# Minibinder design against a phage ABA sandwich domain-containing protein from Rhizobium leguminosarum

Target sequence: MTLSELIEALENATRPDREIDAQIWLLLTEGATRSTSHIVSATNAWPHFDIDETRDSSGRLITVPAYTASVDAAMDLAVAKVDDGATDIEVAYRSVDGNPHGRAEICGPTVFGMAKSKTPAMALVLATLKAIQAKLADAALRDQGTAPQEPRP

Starting binder: GTVVIPIKKATSELEDDYAILTLYPKDEEDGEPNTATVSAKDMDKVVALVKLLNSPEDEADKKVAITKN

The predicted pose of the binder on its target:
Amino acid sequence: MTLSELIEALENATRPDREIDAQIWLLLTEGATRSTSHIVSATNAWPHFDIDETRDSSGRLITVPAYTASVDAAMDLAVAKVDDGATDIEVAYRSVDGNPHGRAEICGPTVFGMAKSKTPAMALVLATLKAIQAKLADAALRDQGTAPQEPRP
Amino acid sequence: GTVVIPIKKATSELEDDYAILTLYPKDEEDGEPNTATVSAKDMDKVVALVKLLNSPEDEADKKVAITKN
Repeated sequence: MTLSELIEALENATRPDREIDAQIWLLLTEGATRSTSHIVSATNAWPHFDIDETRDSSGRLITVPAYTASVDAAMDLAVAKVDDGATDIEVAYRSVDGNPHGRAEICGPTVFGMAKSKTPAMALVLATLKAIQAKLADAALRDQGTAPQEPRP
Repeated sequence: GTVVIPIKKATSELEDDYAILTLYPKDEEDGEPNTATVSAKDMDKVVALVKLLNSPEDEADKKVAITKN
């Protein structure tokens, strides 16, 4: 799943979502893999079903952090991925006419992201992904605008 | 290929749209606890498997076969 697809999925989400959490982890964790296996009791008795396994770069099975459900997990993600040492990260709970929602803003010298969502955790994750997207877009523009001014000998 | 793993115990965490299944292998040589995500459509199956693996009555049912898709 691409960053843009993940942002769109999170924008359309109405509640915390473990599939979105898994896709965030896969996108942002170098060497991460996810595979599907089929599990059954050894006697081939019911029950049987498919399982999804997520592994880090060492091949170790992990439980994907609950980014969209936990403000603590979402903040850890934002700090790990977008904090450049001078970044302000704000997250807020708001209630408008009895309809609660979340808002988040990430602002620093090299990053910016802002989002609203159904919960503070989802808003912070979404702001984090948008900050990453904006940073990549800025880097691409600088590369396009950066041309050699003088040929080397 | 299929791997058959003896299980010491299992736990599950059930959410609205998914379940987390944790399998604790009986022997250390079979690896660390195996954690996996299961689709909401199979939540009843997860509960049934955890109950079977934690049962004291039938050691033969305390094994799982896992086949990579």

Every structure and binding outcome here was computed, not measured in an experiment.

## Strand 4 and the area around target Arg18 and Phe49

The first round mutated binder asparagine 34 to serine and alanine 36 to lysine. All told, the variant was predicted to bind about as well, and the starting binder remained the working design. Ser34 gave up a hydrogen bond to target Glu53, while Lys36 formed a salt bridge there and stayed against target Ile51. Loss and gain may have cancelled.

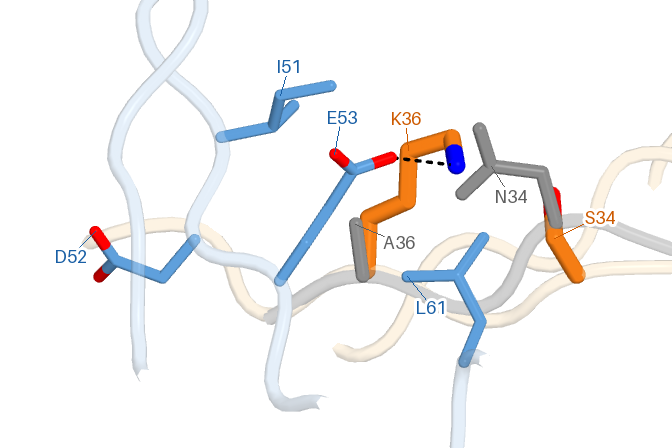
Asparagine 34 to serine and alanine 36 to lysine near target Ile51 and Glu53, with old side chains gray, new ones orange and target residues blue. The close-ups each come from a single predicted structure, whose polar contacts are dashed; the text follows the consensus of the predictions, so the two can differ.

Swapping binder tyrosine 18 to glutamine and lysine 45 to glutamine left a far weaker predicted binder. Tyr18 had rested against target Arg18, and Lys45, in helix 1, against target Pro47 and Phe49. The variant could not be placed reliably, and either mutation could have been responsible.

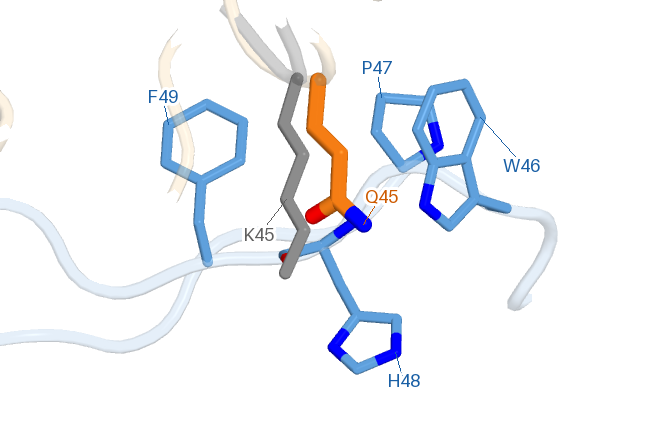
Lysine 45 to glutamine, overlaid on the earlier pose, near target Pro47 and Phe49.

With binder lysine 45 to tryptophan alone, predicted affinity came out far behind the working design. Again no dependable complex emerged. Lysine's long, flexible chain may fit along target Pro47 and Phe49 in a way that a rigid ring cannot.

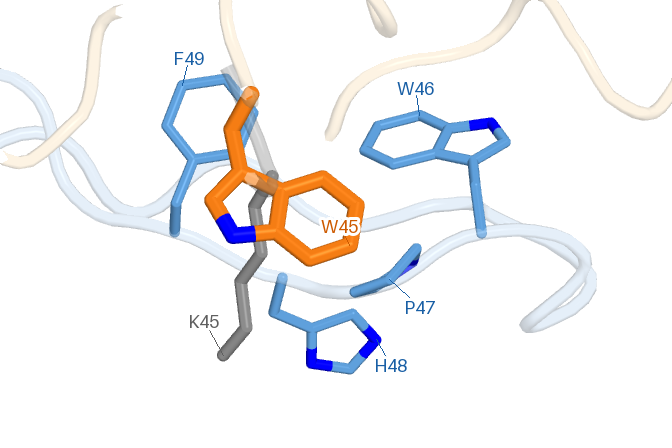
Lysine 45 to tryptophan beside target Pro47 and Phe49.

When binder aspartate 17 to threonine and leucine 21 to aspartate were introduced, modelled binding was greatly weakened. The binding mode became uncertain. Asp17 had only grazed target Arg15, while Leu21 had lain against target Phe49. A charge beside that ring is plausibly costly, though the mutations were not separated.

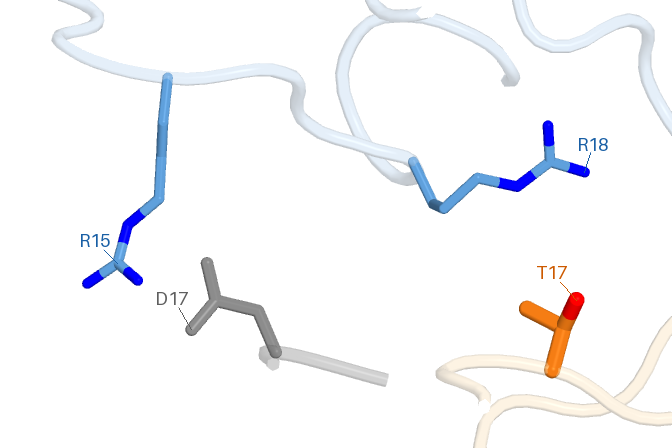
Aspartate 17 to threonine, overlaid on the earlier pose, near target Arg15 and Arg18.

Binder threonine 37 to aspartate raised predicted affinity greatly, and the variant became the working design. Asp37 kept threonine's backbone hydrogen bond with target Asp52, settled against target Arg18, and formed salt bridges with both Arg18 and target Arg34. Giving these positive side chains a negative partner probably explained the gain.

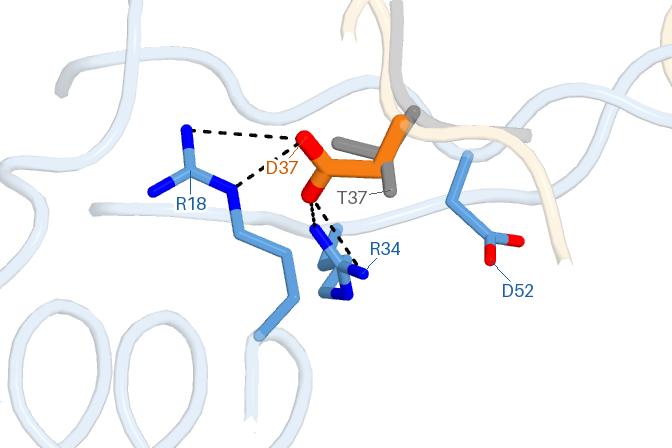
Threonine 37 to aspartate among target Arg18, Arg34 and Asp52.

## The rim and strand 5

The next round mutated binder alanine 48 to glutamate and asparagine 69 to threonine. Overall, the variant was expected to bind more strongly, and both mutations were kept. Glu48 lay against target Trp46, as alanine had. Thr69 retained the backbone pairing with target Thr36, added a hydrogen bond to that backbone, and now touched target His38 as well as Ser37. Binder Lys45 also gained a hydrogen bond to the backbone of target His48. The round did not show which mutation mattered more.

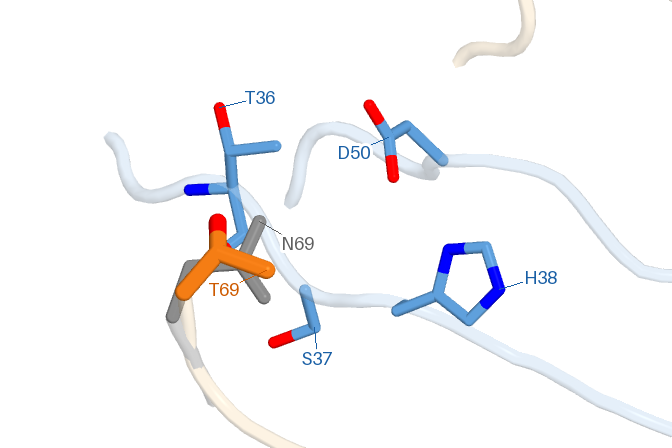
Asparagine 69 to threonine beside target Thr36, Ser37 and His38.

Changing binder glutamate 32 to lysine and serine 39 to lysine gave a stronger predicted binder, which became the working design. Position 32 traded a salt bridge with target Arg60 for like charges close together, and binder Asp61 lost a hydrogen bond to target Thr43. Lys39, however, formed a salt bridge with target Asp52, where serine had made no lasting contact. That bridge may have outweighed the losses, but neither lysine was tested alone.

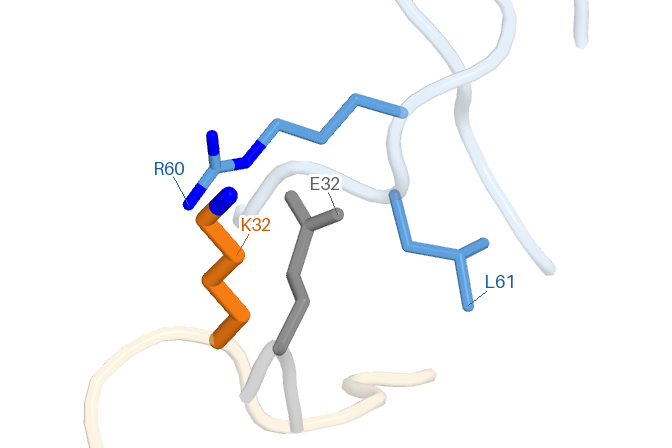
Glutamate 32 to lysine near target Arg60 and Leu61.

For binder valine 64 to phenylalanine with lysine 68 to serine, computed affinity fell well short of the working design. Position 68 only brushed the target, before and after. Val64 had sat against target Ile39, whereas Phe64 met target Ser41, and binder Leu49 lost contact with both. The larger ring probably disrupted this hydrophobic cluster.

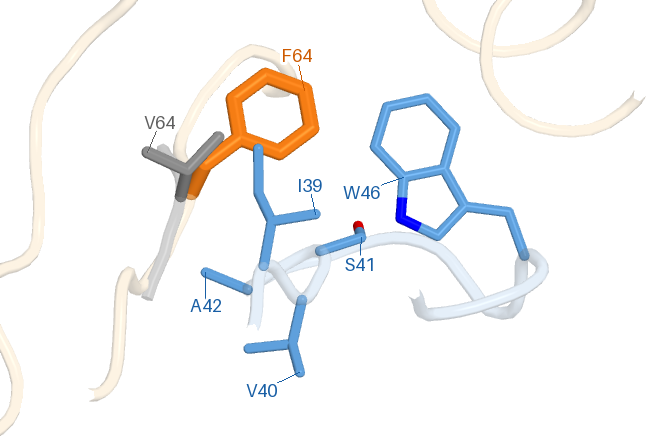
Valine 64 to phenylalanine near target Ile39 and Ser41.

## The middle of strand 4 and its surroundings

Once binder aspartate 37 to leucine and lysine 63 to proline were introduced, predicted binding was much weaker. No trustworthy arrangement was found. Leucine cannot form salt bridges with the target arginines, and proline, which constrains the backbone and lacks an amide hydrogen, may have upset the pairing of Lys63 with target Ala42.

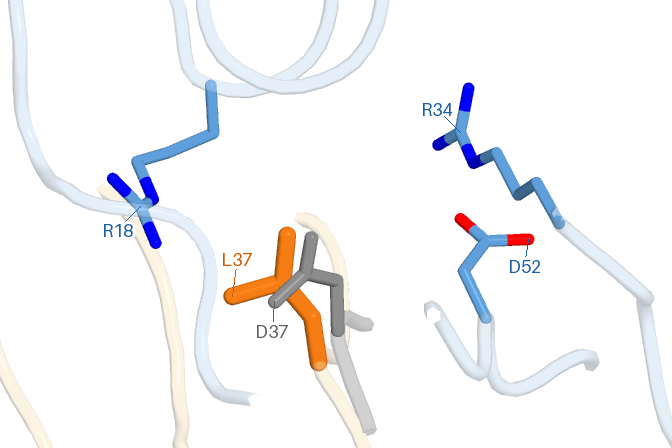
Aspartate 37 to leucine near target Arg18, Arg34 and Asp52.

Binder tyrosine 18 to arginine, together with aspartate 37 to glutamate, lowered predicted affinity sharply. The new arginine put a like charge against target Arg18. Glu37 kept its backbone bond and the bridge to target Arg18 but lost the one to target Arg34, and binder Thr35 lost its hydrogen bond to target Thr63. Repulsion and the longer acid's poorer fit may both have contributed.

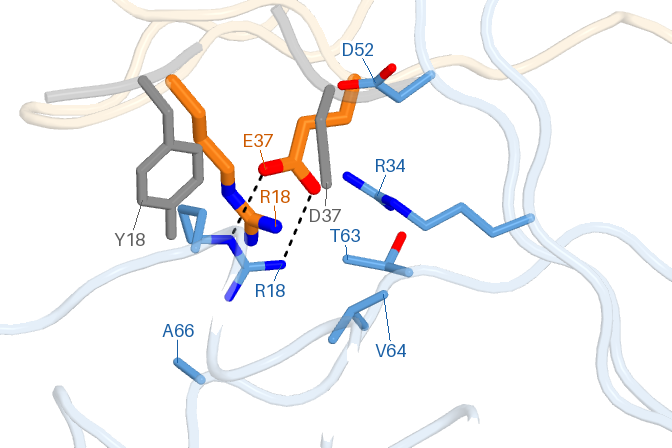
Aspartate 37 to glutamate and tyrosine 18 to arginine near target Arg18 and Arg34.

The variant with binder alanine 36 to serine and aspartate 37 to proline was modelled to bind far more weakly. Ser36 still met target Ile51. Pro37 touched target Arg18 but lost the salt bridges and the backbone bond to target Asp52. The links from binder Lys39 to target Asp52 and binder Thr35 to target Thr63 also went, suggesting that proline disturbed the whole strand.

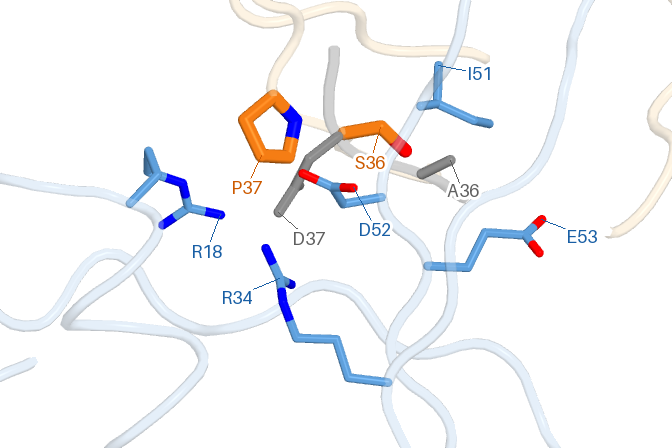
Aspartate 37 to proline and alanine 36 to serine near target Arg18, Ile51 and Asp52.

Mutating binder valine 38 to glutamate and glutamate 48 to arginine left a much poorer predicted binder. Its position on the target was unresolved. Val38 had contacted target Phe49, and Glu48 target Trp46. Burying an acid at position 38 was a likely cost, although the charge reversal could also have mattered.

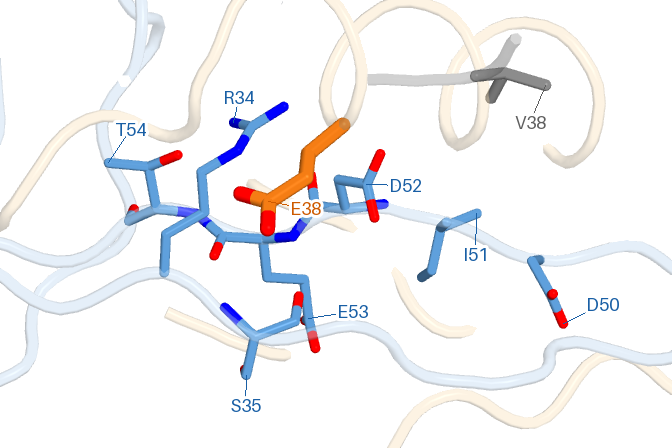
Valine 38 to glutamate, overlaid on the earlier pose, near target Asp50, Ile51 and Asp52.

With binder aspartate 37 to glycine alone, expected affinity came out behind the working design. The backbone bond to target Asp52 survived while the salt bridges vanished, pointing to the value of the side chain itself. Binder Glu15 picked up a bridge to target Arg18, perhaps cushioning the loss.

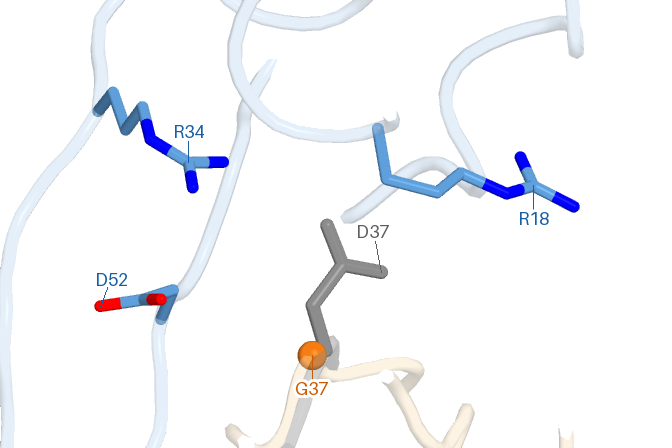
Aspartate 37 to glycine near target Arg18, Arg34 and Asp52.

## Helix 1, the loops and the flanking strands

When binder glutamate 48 to aspartate was introduced, predicted binding was weakened. Both acids touched target Trp46, so the contacts offered no clear explanation. Aspartate's shorter reach or lower helix propensity may have been involved.

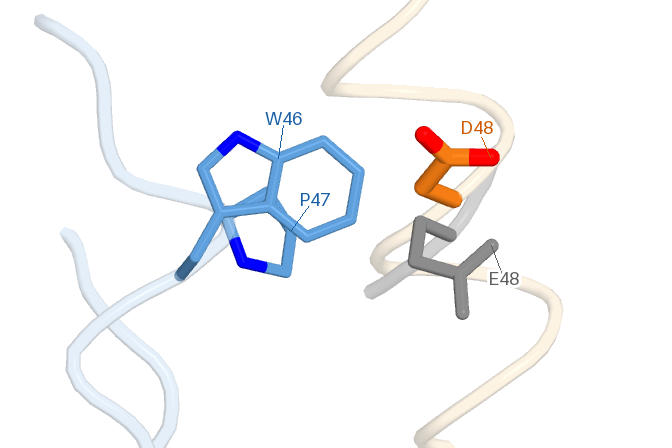
Glutamate 48 to aspartate beside target Trp46 and Pro47.

Binder aspartate 17 to tryptophan cut predicted affinity steeply. The complex could no longer be modelled with confidence. Asp17 had only skimmed target Arg15 and Pro16, so lost contacts explained little. The loop may need a small or acidic residue such as aspartate to keep its shape.

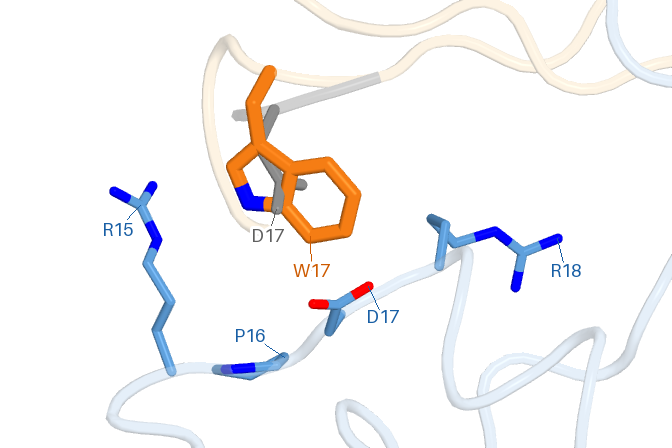
Aspartate 17 to tryptophan near target Arg15, Pro16 and Arg18.

Taken together, binder lysine 63 to threonine and lysine 68 to tyrosine were predicted to make the variant bind more weakly. Thr63 kept its backbone bond to target Ala42 and nestled against it, and binder Asp61 regained its bond to target Thr43. Tyr68 leaned on target Ser37, but binder Thr69 lost that contact and its hydrogen bonds to target Thr36. The tyrosine may have displaced the end of the chain.

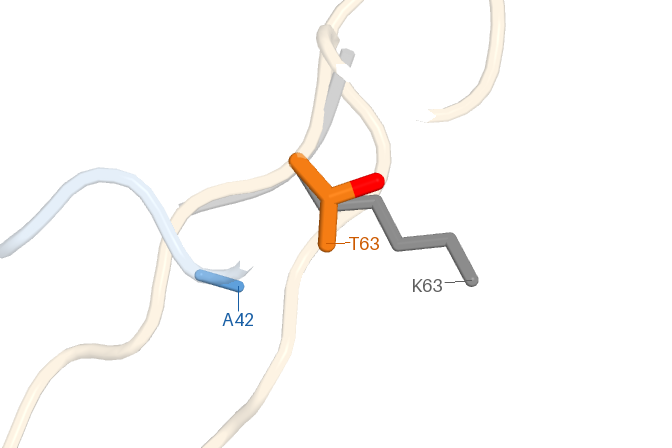
Lysine 63 to threonine beside target Ala42.

Swapping binder alanine 36 to glycine and aspartate 61 to glutamate produced a far weaker predicted binder. Gly36 hardly reached target Ile51, and Glu61 lost a faint contact with target Thr43. Binder Thr35 parted from target Thr63, and binder Leu49 from target Ile39 and Ser41. Glycine may have loosened the strand, though its effect was not isolated.

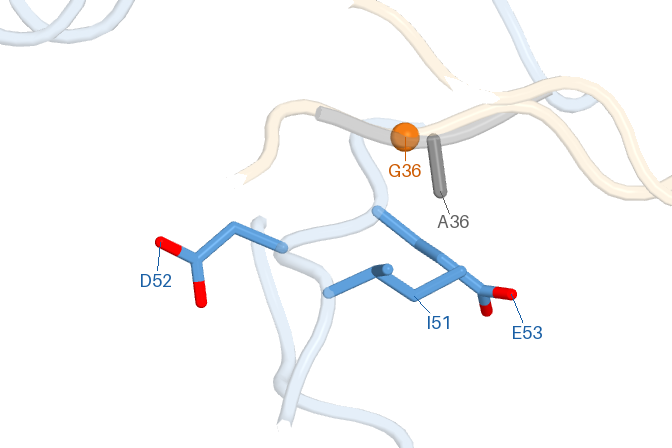
Alanine 36 to glycine near target Ile51, Asp52 and Glu53.

## What the target wants from a binder

The best design came from round 7, with a confidently modelled interface and far stronger predicted binding than the start. It carried glutamate 32 to lysine, threonine 37 to aspartate, serine 39 to lysine, alanine 48 to glutamate and asparagine 69 to threonine.

Final binder: GTVVIPIKKATSELEDDYAILTLYPKDEEDGKPNTADVKAKDMDKVVELVKLLNSPEDEADKKVAITKT

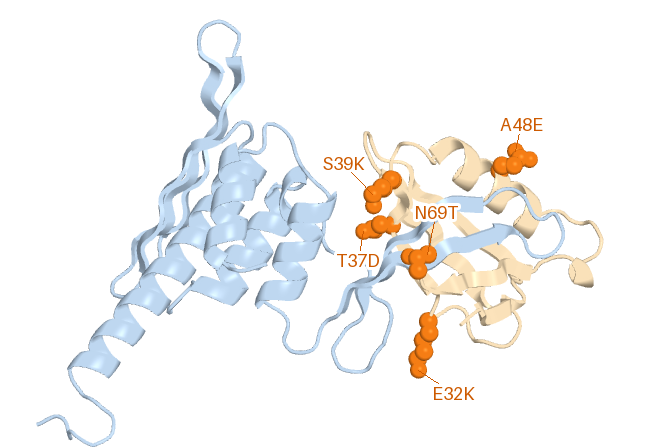
The whole final complex, with the target pale blue, the binder pale orange and the side chains that differ from the start as orange spheres.

The predictions favored backbone pairing along both binder strands: position 37 with target Asp52, and positions 63, 65, 67 and 69 with target Ala42, Val40, His38 and Thr36. The clearest side-chain preference was aspartate at binder position 37, bridging target Arg18 and Arg34. Glutamate was preferred over aspartate at 48, beside target Trp46. Lys39, opposite target Asp52, and Thr69 were supported only as members of paired mutations.

The favored design also held aliphatic side chains against the target's hydrophobic surface: binder Leu21, Val38, Val46 and Leu49 at target Phe49, binder Leu49, Val64 and Ile66 at target Ile39, and binder Ala36 at target Ile51. It retained binder Asp17, Tyr18 and Lys45.

The predictions argued against tryptophan at binder positions 17 and 45 and glycine at 37. Less certainly, since these came in pairs, they disfavored acids at 21 or 38, arginine at 18, aromatic rings at 64 or 68, glycine at 36 and proline in either pairing strand.